Biochemist: This site on a bacterial cyclic nucleotide-binding domain-containing protein mixes greasy side chains with polar groups and exposed backbone. How can a nanobody cover the grease without stranding hydrogen-bonding groups away from water?

The target is: MRNQDLFNQLEENRSFAAGQTIFQEGEPGDNLYIVMEGEVDILMGGGHILETVGAGGILGELALVDDKPRSATATARTDCVLAPVSRTHFLALVRLTPSFAIQVMRVMAERLRRTTNQLRD

The starting nanobody is: QVQLQESGGGLVQAGGSLRLSCAASEHSYGGLITGWFRQAPGKEREFVAAIYVVNGRTYYADSVKGRFTISRDNAKRTQYLQMSSLKPEDTAVYYCAAKENFKISTSPSGYDYWGQGTQVTVSS

The predicted pose of the binder on its target:
């Protein structure tokens, strides 16, 4: 199967209404999402909003990267359109468009810095 | 450095069609969102269309919706703008553009890399 065939079978966008759960902490997951439209809240187990992710942001990357369960719950704050990126699709994108990997790593770096700053409080 | 090169511009009769191409250099990755802007004489550069590299989702300015189609061949790092039902108001220099992040933008300031432009002239 050629790489072009993989791209021609790109996963469809998923829509979520405000208040819908996209995934729950502890669930298995093998994809990340890119926020195309709307806003998503990332929640800790006590219901605290850790982050709100808007258009152009990503979420769910940890489970894709380290193959562990979802580390937080993601809930649509507004009506949202999300683009899922599976592990297979991720690898194809990295091969054909390496800047994709850099963008994912930038998001991870930003989140790491935010967490580090919170610990200094 | 990313370098973008447009081709396919020219003179066409009203109601006609043209296909523009934009190729990224072999040293570049071509961006995560690629698109087209146009600039008529005396006007600001305006958004025409964009496409996500990730999933092929497209966005169009209202003025071209239904007449223009953007597409991309990811393996060739080339994007295309198929223009149909052309009007004299479509006369402009057309620029391809690319950006490194996932956030769609209709503003020229939201794009990181630009081509040199190709002239499209639609005669009455």
């Amino acid at each position: 199967m050629r790489n072009q065939d993989l791209f021609n079978q790109l996963e469809e966008n998923r829509s979520f209404a405000a208040g819908q759960t996209i995934f729950q902490e502890g669930e298995p997951g093998d994809n990340l999402y890119i926020v195309m439209e709307g806003e998503v809240d990332i929640l800790m187990g006590g219901g605290h909003i850790l982050e709100t992710v808007g258009a152009g942001g990503i979420l769910g990357e940890l489970a894709l990267v380290d193959d562990k369960p979802r580390s937080a719950t993601a809930t649509a704050r507004t009506d949202c359109v999300l683009a899922p990126v599976s592990r297979t699709h991720f690898l194809a994108l990295v091969r054909l468009t390496p800047s994709f990997a850099i963008q994912v790593m930038r998001v991870m770096a930003e989140r790491l810095r935010r967490t580090t700053n919170q610990l200094r409080d | 450095q990313v370098q973008l090169q447009e081709s396919g511009g020219g003179l066409v009769q009203a109601g006609g069609s043209l296909r523009l191409s934009c190729a990224a250099s072999e040293h570049s990755y071509g961006g995560l969102i690629t698109g087209w802007f146009r600039q008529a004489p005396g006007k600001e550069r305006e958004f025409v269309a964009a496409i996500y590299v990730v999933n092929g989702r497209t966005y169009y300015a209202d003025s071209v919706k239904g007449r223009f189609t953007i597409s991309r061949d990811n393996a060739k790092r080339t994007q295309y703008l198929q223009m149909s039902s052309l009007k004299p108001e479509d006369t402009a220099v057309y620029y391809c553009a690319a950006k490194e992040n996932f956030k769609i933008s209709t503003s020229p300031s939201g794009y990181d890399y630009w081509g040199q432009g190709t002239q499209v002239t639609v005669s009455s």

Structural biologist: Every structure and outcome here is computed, not measured. Numbering is sequential along each chain, with no antibody scheme. Initially, the nanobody's CDR1 loop meets target Ser99, Phe100 and Gln103, CDR2 covers target Ile34 and Met36, and CDR3 reaches target Gly56. The best design so far is our baseline.

Biochemist: Nanobody Tyr29 rests on target Ser99 and Tyr52 on target Met36, while the nanobody's Gly56 grazes target Leu10. What does Tyr29Phe+Tyr52Asn+Gly56Asp do?

Structural biologist: That mutant ranks far lower, with no reliable binding arrangement. Losing the ring against methionine may contribute, but the three changes can't be separated.

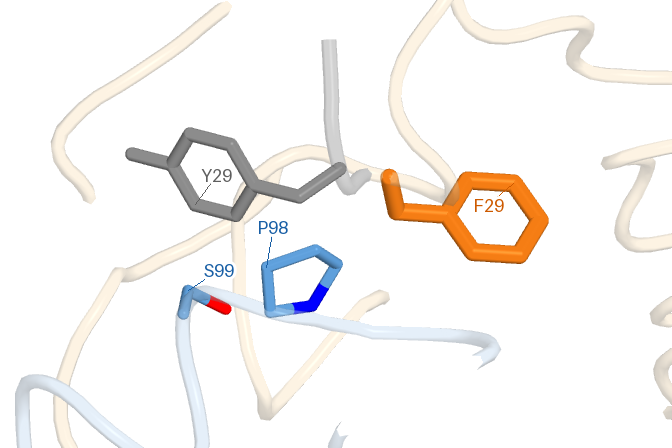
Tyr29Phe is overlaid on the earlier pose near target Pro98 and Ser99, with the old side chain gray, the new orange and target residues blue. These views use one predicted model apiece and draw its polar contacts as dashes; a bond that most other predictions lack is treated as absent in the text.

Biochemist: And Leu32Ile+Lys99Gly+Phe102Thr? Leu32 touches target Phe100 and Gln103, Lys99 has no steady partner, and Phe102 spans target Ile34, Gly56, Ile58, Phe100 and Gln103.

Structural biologist: This is expected to be a stronger binder and becomes the baseline. Ile32 keeps target Phe100. Thr102 retains target Phe100 and Gln103 and hydrogen-bonds to the target's Gly56 backbone. Nanobody Lys103 and Ile104 gain contacts, although Arg57 loses its salt bridge to target Glu37. Satisfying a backbone group may outweigh broad aromatic coverage.

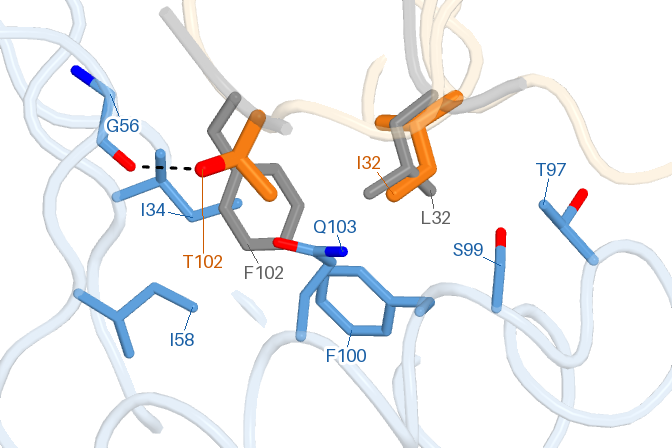
Phe102Thr and Leu32Ile are shown with target Gly56, Phe100 and Gln103.

Biochemist: What about Tyr52Met+Tyr59Met+Lys103Arg+Ile104Phe? Tyr52, Ile104 and, marginally, Tyr59 meet target Met36, while Lys103 lies against target Ala55 and Gly56.

Structural biologist: The combination is predicted to be very damaging. No dependable complex emerges, perhaps because so much around target Met36 changes at once.

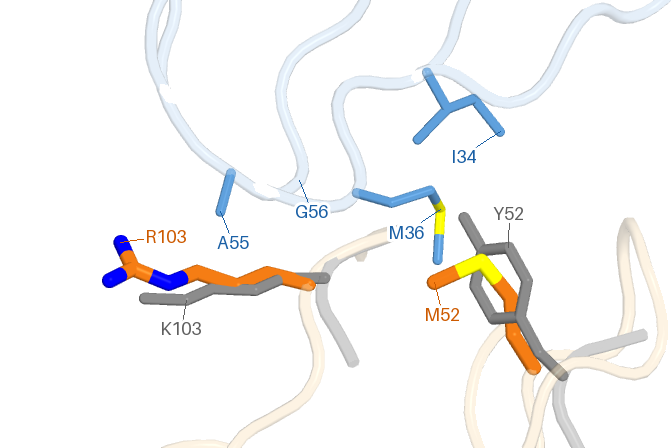
Lys103Arg and Tyr52Met appear with target Met36, Ala55 and Gly56.

Biochemist: Gly31Ala+Tyr52Phe+Thr102Gly+Lys103Ser alters a glycine skimming target Thr97, plus the partners of target Met36, Gly56 and Ala55. How does it fare?

Structural biologist: It ranks much lower and can't be placed confidently. Glycine at 102 lacks threonine's hydrogen-bonding hydroxyl and may also loosen CDR3.

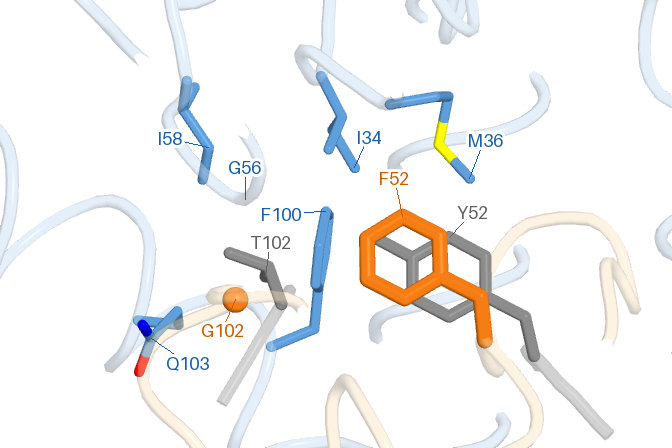
Thr102Gly and Tyr52Phe are drawn with target Met36, Gly56 and Phe100.

Biochemist: Take Gly30Ser+Ile32Arg+Tyr52Phe+Lys103Arg. Gly30 brushes target Thr97 and Ser99, Ile32 sits on target Phe100, and the others cover target Met36, Ala55 and Gly56.

Structural biologist: A much weaker binder is expected, with no trustworthy pose. Arginine at 32 may bury a charge in greasy surroundings.

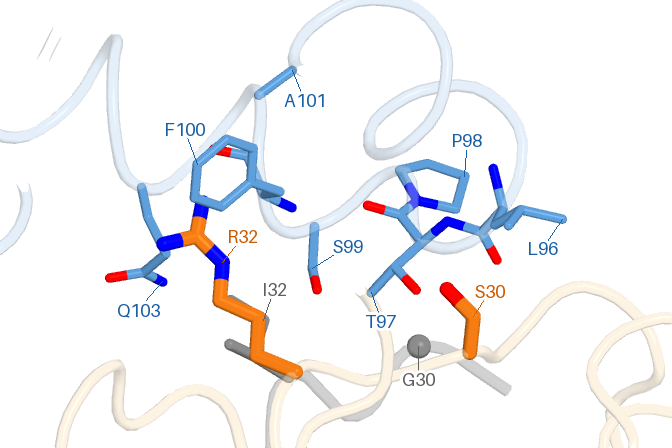
Ile32Arg and Gly30Ser are overlaid on the earlier pose near target Thr97, Ser99 and Phe100.

Biochemist: And Gly31Leu+Tyr52Gly, at the positions beside target Thr97 and Met36?

Structural biologist: That pair is predicted to be very harmful, and its placement is uncertain. Leucine could crowd CDR1, while glycine leaves no side chain to cover the methionine.

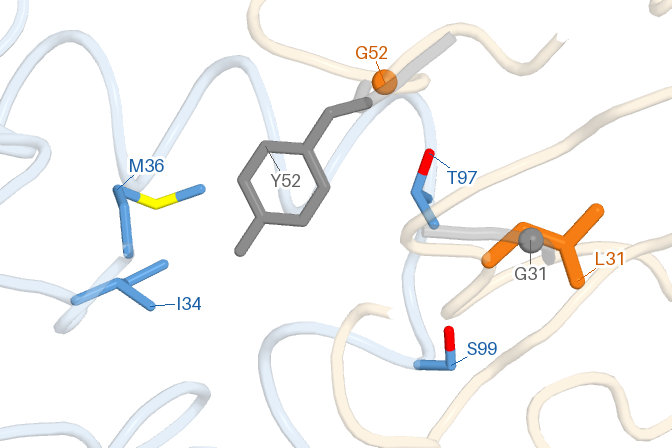
Tyr52Gly and Gly31Leu are overlaid on the earlier pose near target Met36 and Thr97.

Biochemist: Tyr29 now lacks a steady contact, and Val53 leans on target Phe7. What happens with Tyr29Leu+Val53Leu?

Structural biologist: It ranks higher, so both changes carry forward. Leu29 nestles against target Leu96, and their backbones hydrogen-bond. Leu53 reaches target Leu93 and Leu96, and the nanobody's Gly31 backbone bonds to target Thr97, though Ile104 leaves target Met36. The leucines probably seat both loops against this nonpolar helix face.

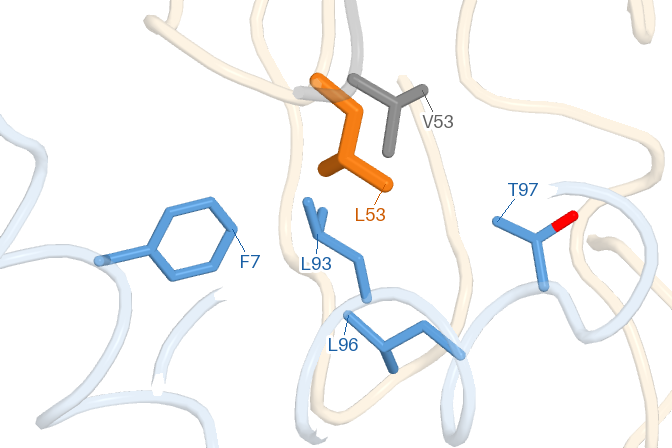
Val53Leu is shown with target Phe7, Leu93, Leu96 and Thr97.

Biochemist: Consider Ser28Thr+Tyr52Gly+Asn101Ser+Thr102Phe. Ser28 skims target Leu96 through Pro98, Asn101 grazes target Gln103, Tyr52 covers target Met36, and Thr102 bonds to target Gly56.

Structural biologist: This mutant ranks far below the baseline. Phe102 recovers its broad packing but lacks the hydrogen bond, and the other new residues make no steady contact. CDR1's backbone bonds to target Leu96 and Thr97 also go. The extra packing apparently can't compensate.

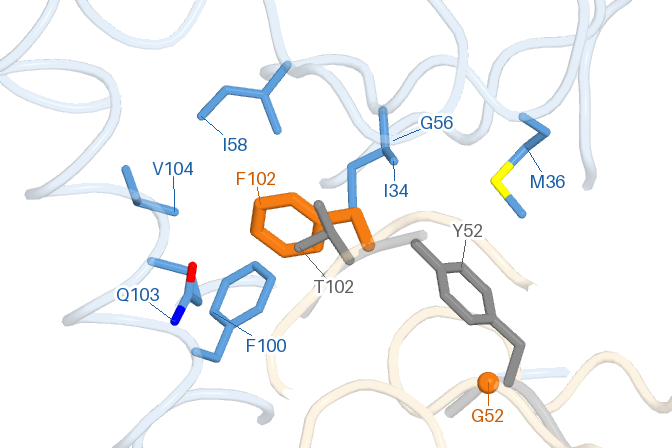
Thr102Phe and Tyr52Gly appear with target Ile34, Met36, Gly56 and Phe100.

Biochemist: Tyr52Trp+Val54Phe+Gly56Thr enlarges CDR2 residues that touch target Met36, Ile34 and, faintly, Leu10. What is predicted?

Structural biologist: It is expected to be a far weaker binder. Trp52 meets target Ile34, Met36 and Ala83, Phe54 moves to target Val85 and Leu93, and Thr56 stays peripheral. Nanobody framework Arg77 loses contacts with target Arg95 and Leu96, so the bulk may disturb seating elsewhere.

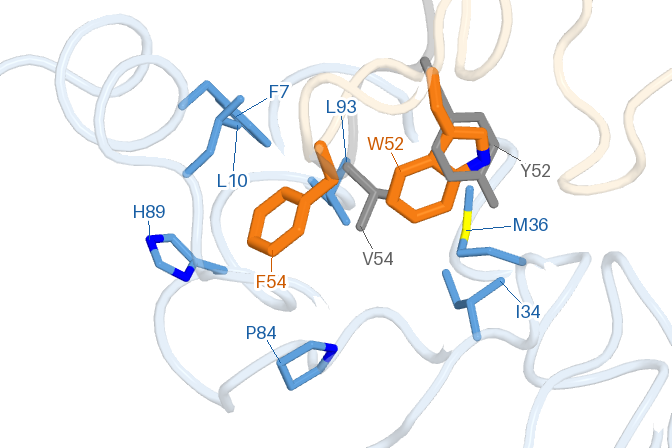
Val54Phe and Tyr52Trp are drawn with target Ile34, Met36 and Leu93.

Biochemist: How about Leu29His+Leu53Trp+Arg57Ser+Thr102Ser? Both leucines touch target Leu96, Arg57 brushes target Asn13 and Glu37, and Thr102 holds target Gly56, Phe100 and Gln103.

Structural biologist: Together they are predicted to be highly damaging. His29 still touches target Leu96 but loses the backbone bond, and Trp53 turns to target Phe7. Ser102 bonds to target Gln103 instead of Gly56, suggesting that threonine's methyl helps aim its hydroxyl.

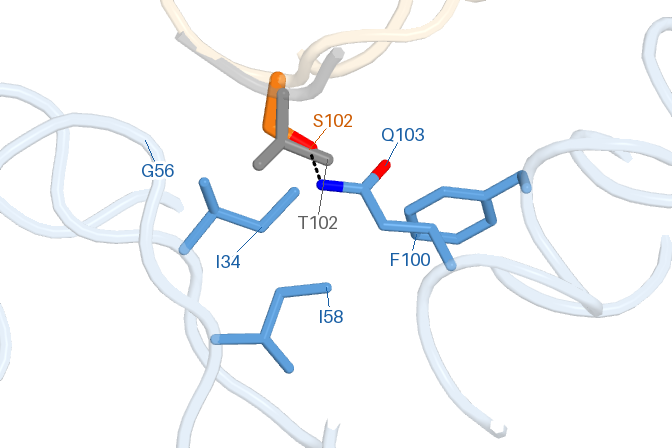
Thr102Ser is shown with target Gly56, Phe100 and Gln103.

Biochemist: Gly31's backbone hydrogen-bonds to target Thr97, and Asn55 bonds to target Asn13. What of Gly31Asp+Asn55Phe?

Structural biologist: It ranks far lower, without a convincing pose. A phenyl ring can't replace the amide's hydrogen bond, and aspartate may fit poorly where glycine sat.

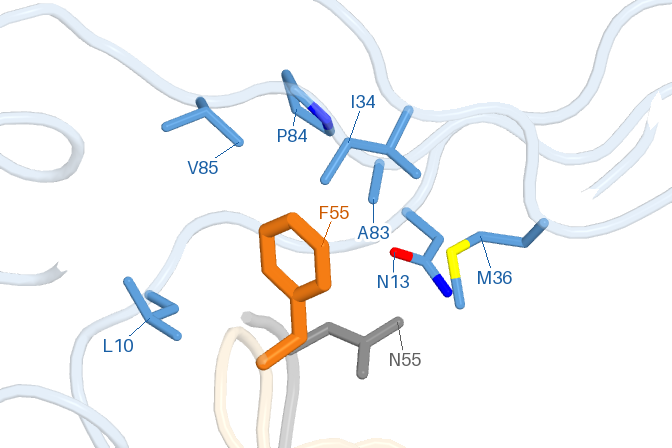
Asn55Phe appears with target Asn13, Met36 and Ala83.

Biochemist: And His27Leu+Leu53Gln+Val54Ile+Arg57Lys? His27 grazes target Leu96 and Pro98, Leu53 meets target Leu93 and Leu96, Val54 touches target Ile34, and Arg57 skims target Asn13 and Glu37.

Structural biologist: A weaker binder is expected. Ile54 adds contacts with target His89, Leu93 and Phe100, but Gln53 and Lys57 make only glancing contact, and Leu27 nothing steady. Nanobody Leu29 and Gly31 lose their bonds. Polar glutamine probably suits the leucine patch poorly.

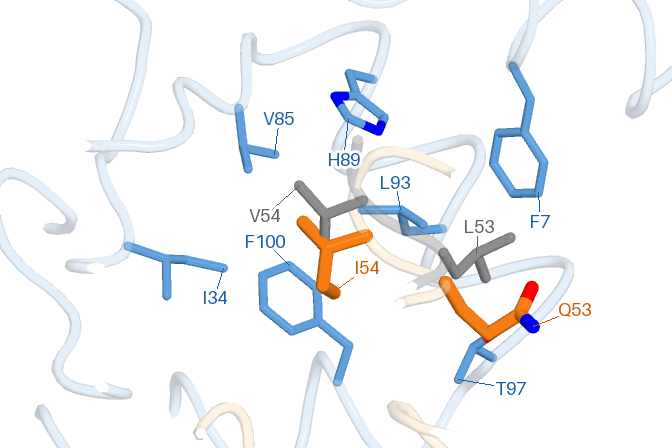
Val54Ile and Leu53Gln are drawn with target Ile34, Leu93 and Phe100.

Biochemist: Asn55Thr+Thr102Val replaces the hydrogen-bond partners of target Asn13 and Gly56. Where does it rank?

Structural biologist: Much lower. Both bonds vanish, and Leu29 leaves target Leu96. Valine resembles threonine in shape and still packs against target Gly56, Phe100 and Gln103, which points to the lost polar contacts without telling us which matters more.

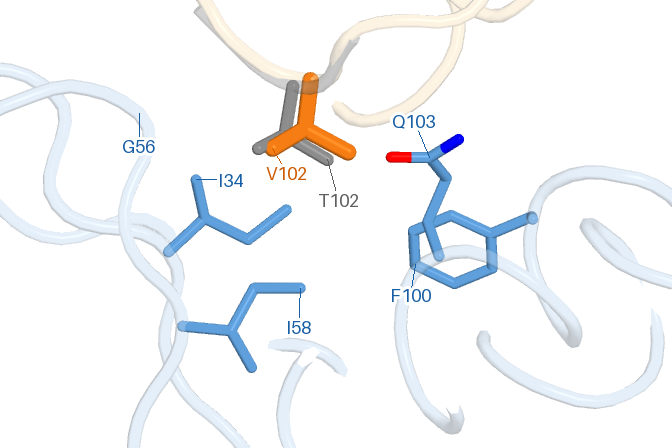
Thr102Val is shown with target Gly56, Ile58, Phe100 and Gln103.

Biochemist: What does Gly31Thr+Tyr52Met do, given the old residues' bond to target Thr97 and contact with target Met36?

Structural biologist: It is predicted to be severely harmful, leaving no reliable pose. Branched threonine may restrict CDR1, and flexible methionine may be a poor substitute for a flat ring.

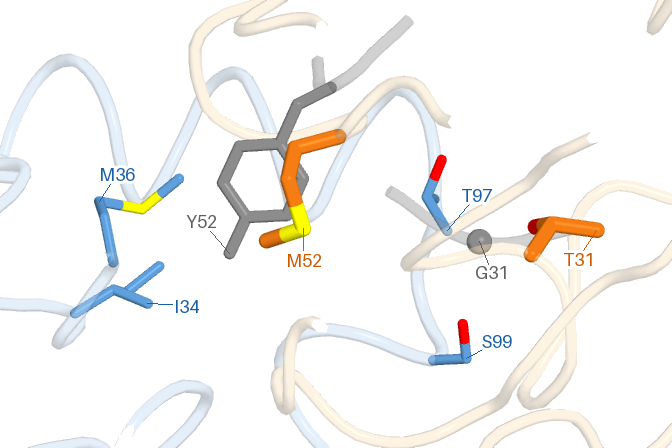
Tyr52Met and Gly31Thr appear with target Met36 and Thr97.

Biochemist: In Ile33Tyr+Asn101Ser+Ile104Phe+Pro108Glu, Asn101 brushes target Gln103 and the others have no steady contact. What happens?

Structural biologist: The set is predicted to be advantageous and becomes the baseline. Ser101 still only brushes target Gln103, and the rest gain no steady partner. Thr102 shifts its packing from target Gly56 to Ile34, while Leu53 eases off target Leu93. These contacts don't explain the gain, though loop shape might.

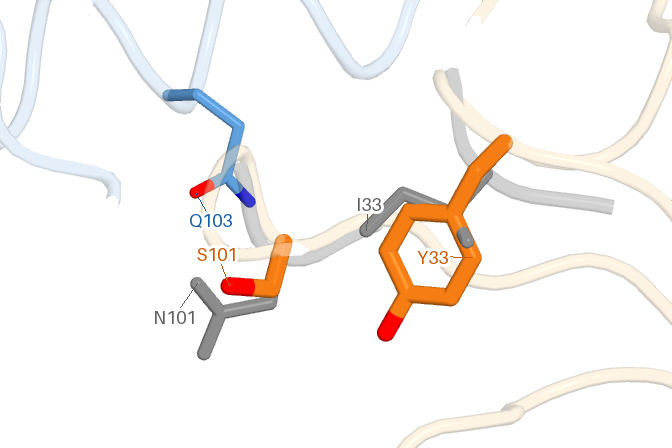
Asn101Ser and Ile33Tyr are drawn with target Gln103.

Biochemist: And Tyr52Asn+Leu53Phe+Val54Phe? Tyr52 covers target Met36, Leu53 now grazes target His89 and Leu93, and Val54 touches target Ile34 while its backbone bonds to target His89.

Structural biologist: This one ranks far lower. Both phenylalanines pack widely, sharing target Leu93, but Asn52 scarcely reaches target Met36, and bonds to target His89 and Arg95 disappear. More greasy contact seemingly can't replace those interactions.

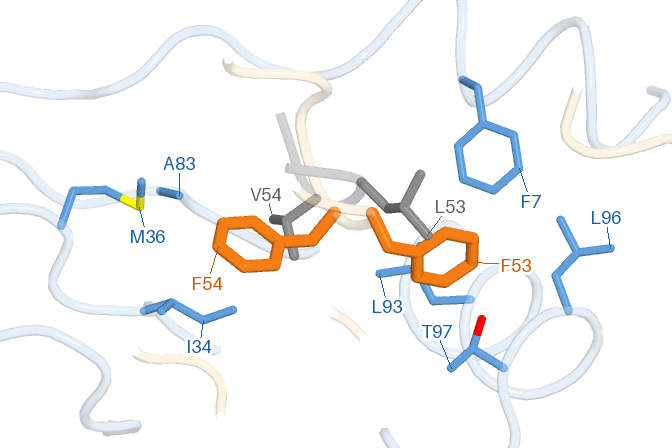
Val54Phe and Leu53Phe are shown with target Phe7, Ile34, Met36 and Leu93.

Biochemist: Gly31 still bonds to target Thr97, and Arg57 lightly touches target Asn13 and Glu37. How does Gly31Tyr+Arg57His fare?

Structural biologist: It is predicted to be harmful. His57 settles against target Asn13, but the pose shifts, Tyr31 loses the bond, and Leu29 leaves target Leu96. The large ring probably displaces CDR1.

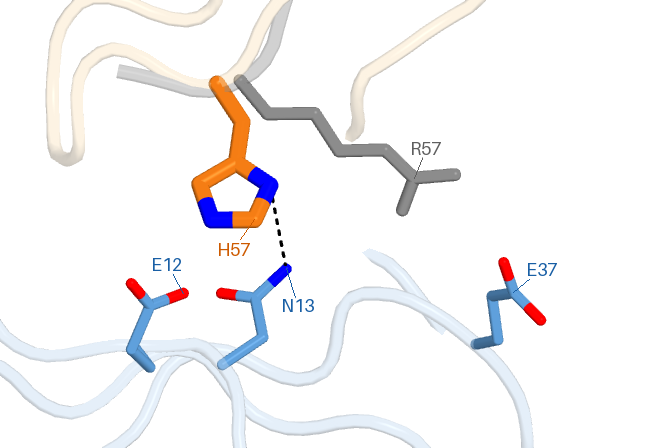
Arg57His appears with target Glu12, Asn13 and Glu37.

Biochemist: Which design is best overall?

Structural biologist: The one carrying Tyr29Leu+Leu32Ile+Ile33Tyr+Val53Leu+Lys99Gly+Asn101Ser+Phe102Thr+Ile104Phe+Pro108Glu. It ranks far higher than the start, with a confidently predicted interface.

Its sequence is: QVQLQESGGGLVQAGGSLRLSCAASEHSLGGIYTGWFRQAPGKEREFVAAIYLVNGRTYYADSVKGRFTISRDNAKRTQYLQMSSLKPEDTAVYYCAAGESTKFSTSESGYDYWGQGTQVTVSS

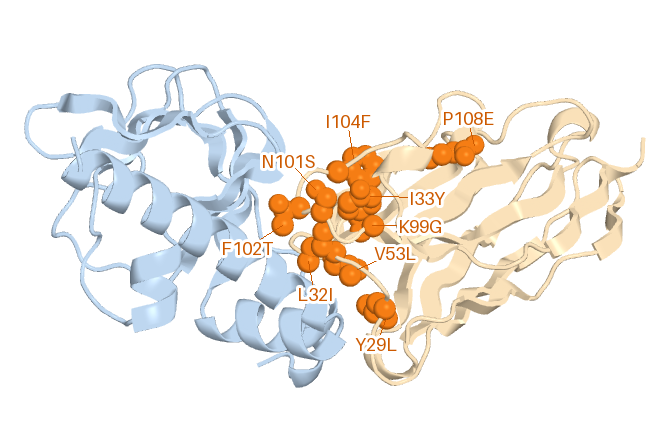
The final complex shows the target in pale blue and the nanobody in pale orange, with side chains that differ from the start as orange spheres.

Biochemist: So what does this target want from a binder?

Structural biologist: The predictions favor moderately sized nonpolar side chains interspersed with hydrogen bonds. In CDR1, that means Leu29 on target Leu96, Gly31 bonding to target Thr97, and Ile32 on target Leu93 and Phe100. In CDR2, they favor Tyr52 on target Met36, leucine at 53, compact Val54 on target Ile34, and Asn55's amide bonding to target Asn13. In CDR3, Thr102 combines packing with a bond to the target's Gly56 backbone, and Lys103 lies along target Ala55. Framework Asn74 and Arg77 support the contact around target Leu96.

The predictions disfavor mutants that replace Tyr52, add a side chain at 31, put aromatic bulk at 53 or 54, or lose the hydrogen bonds at 55 and 102. Because changes always come in groups, each positional preference remains an inference.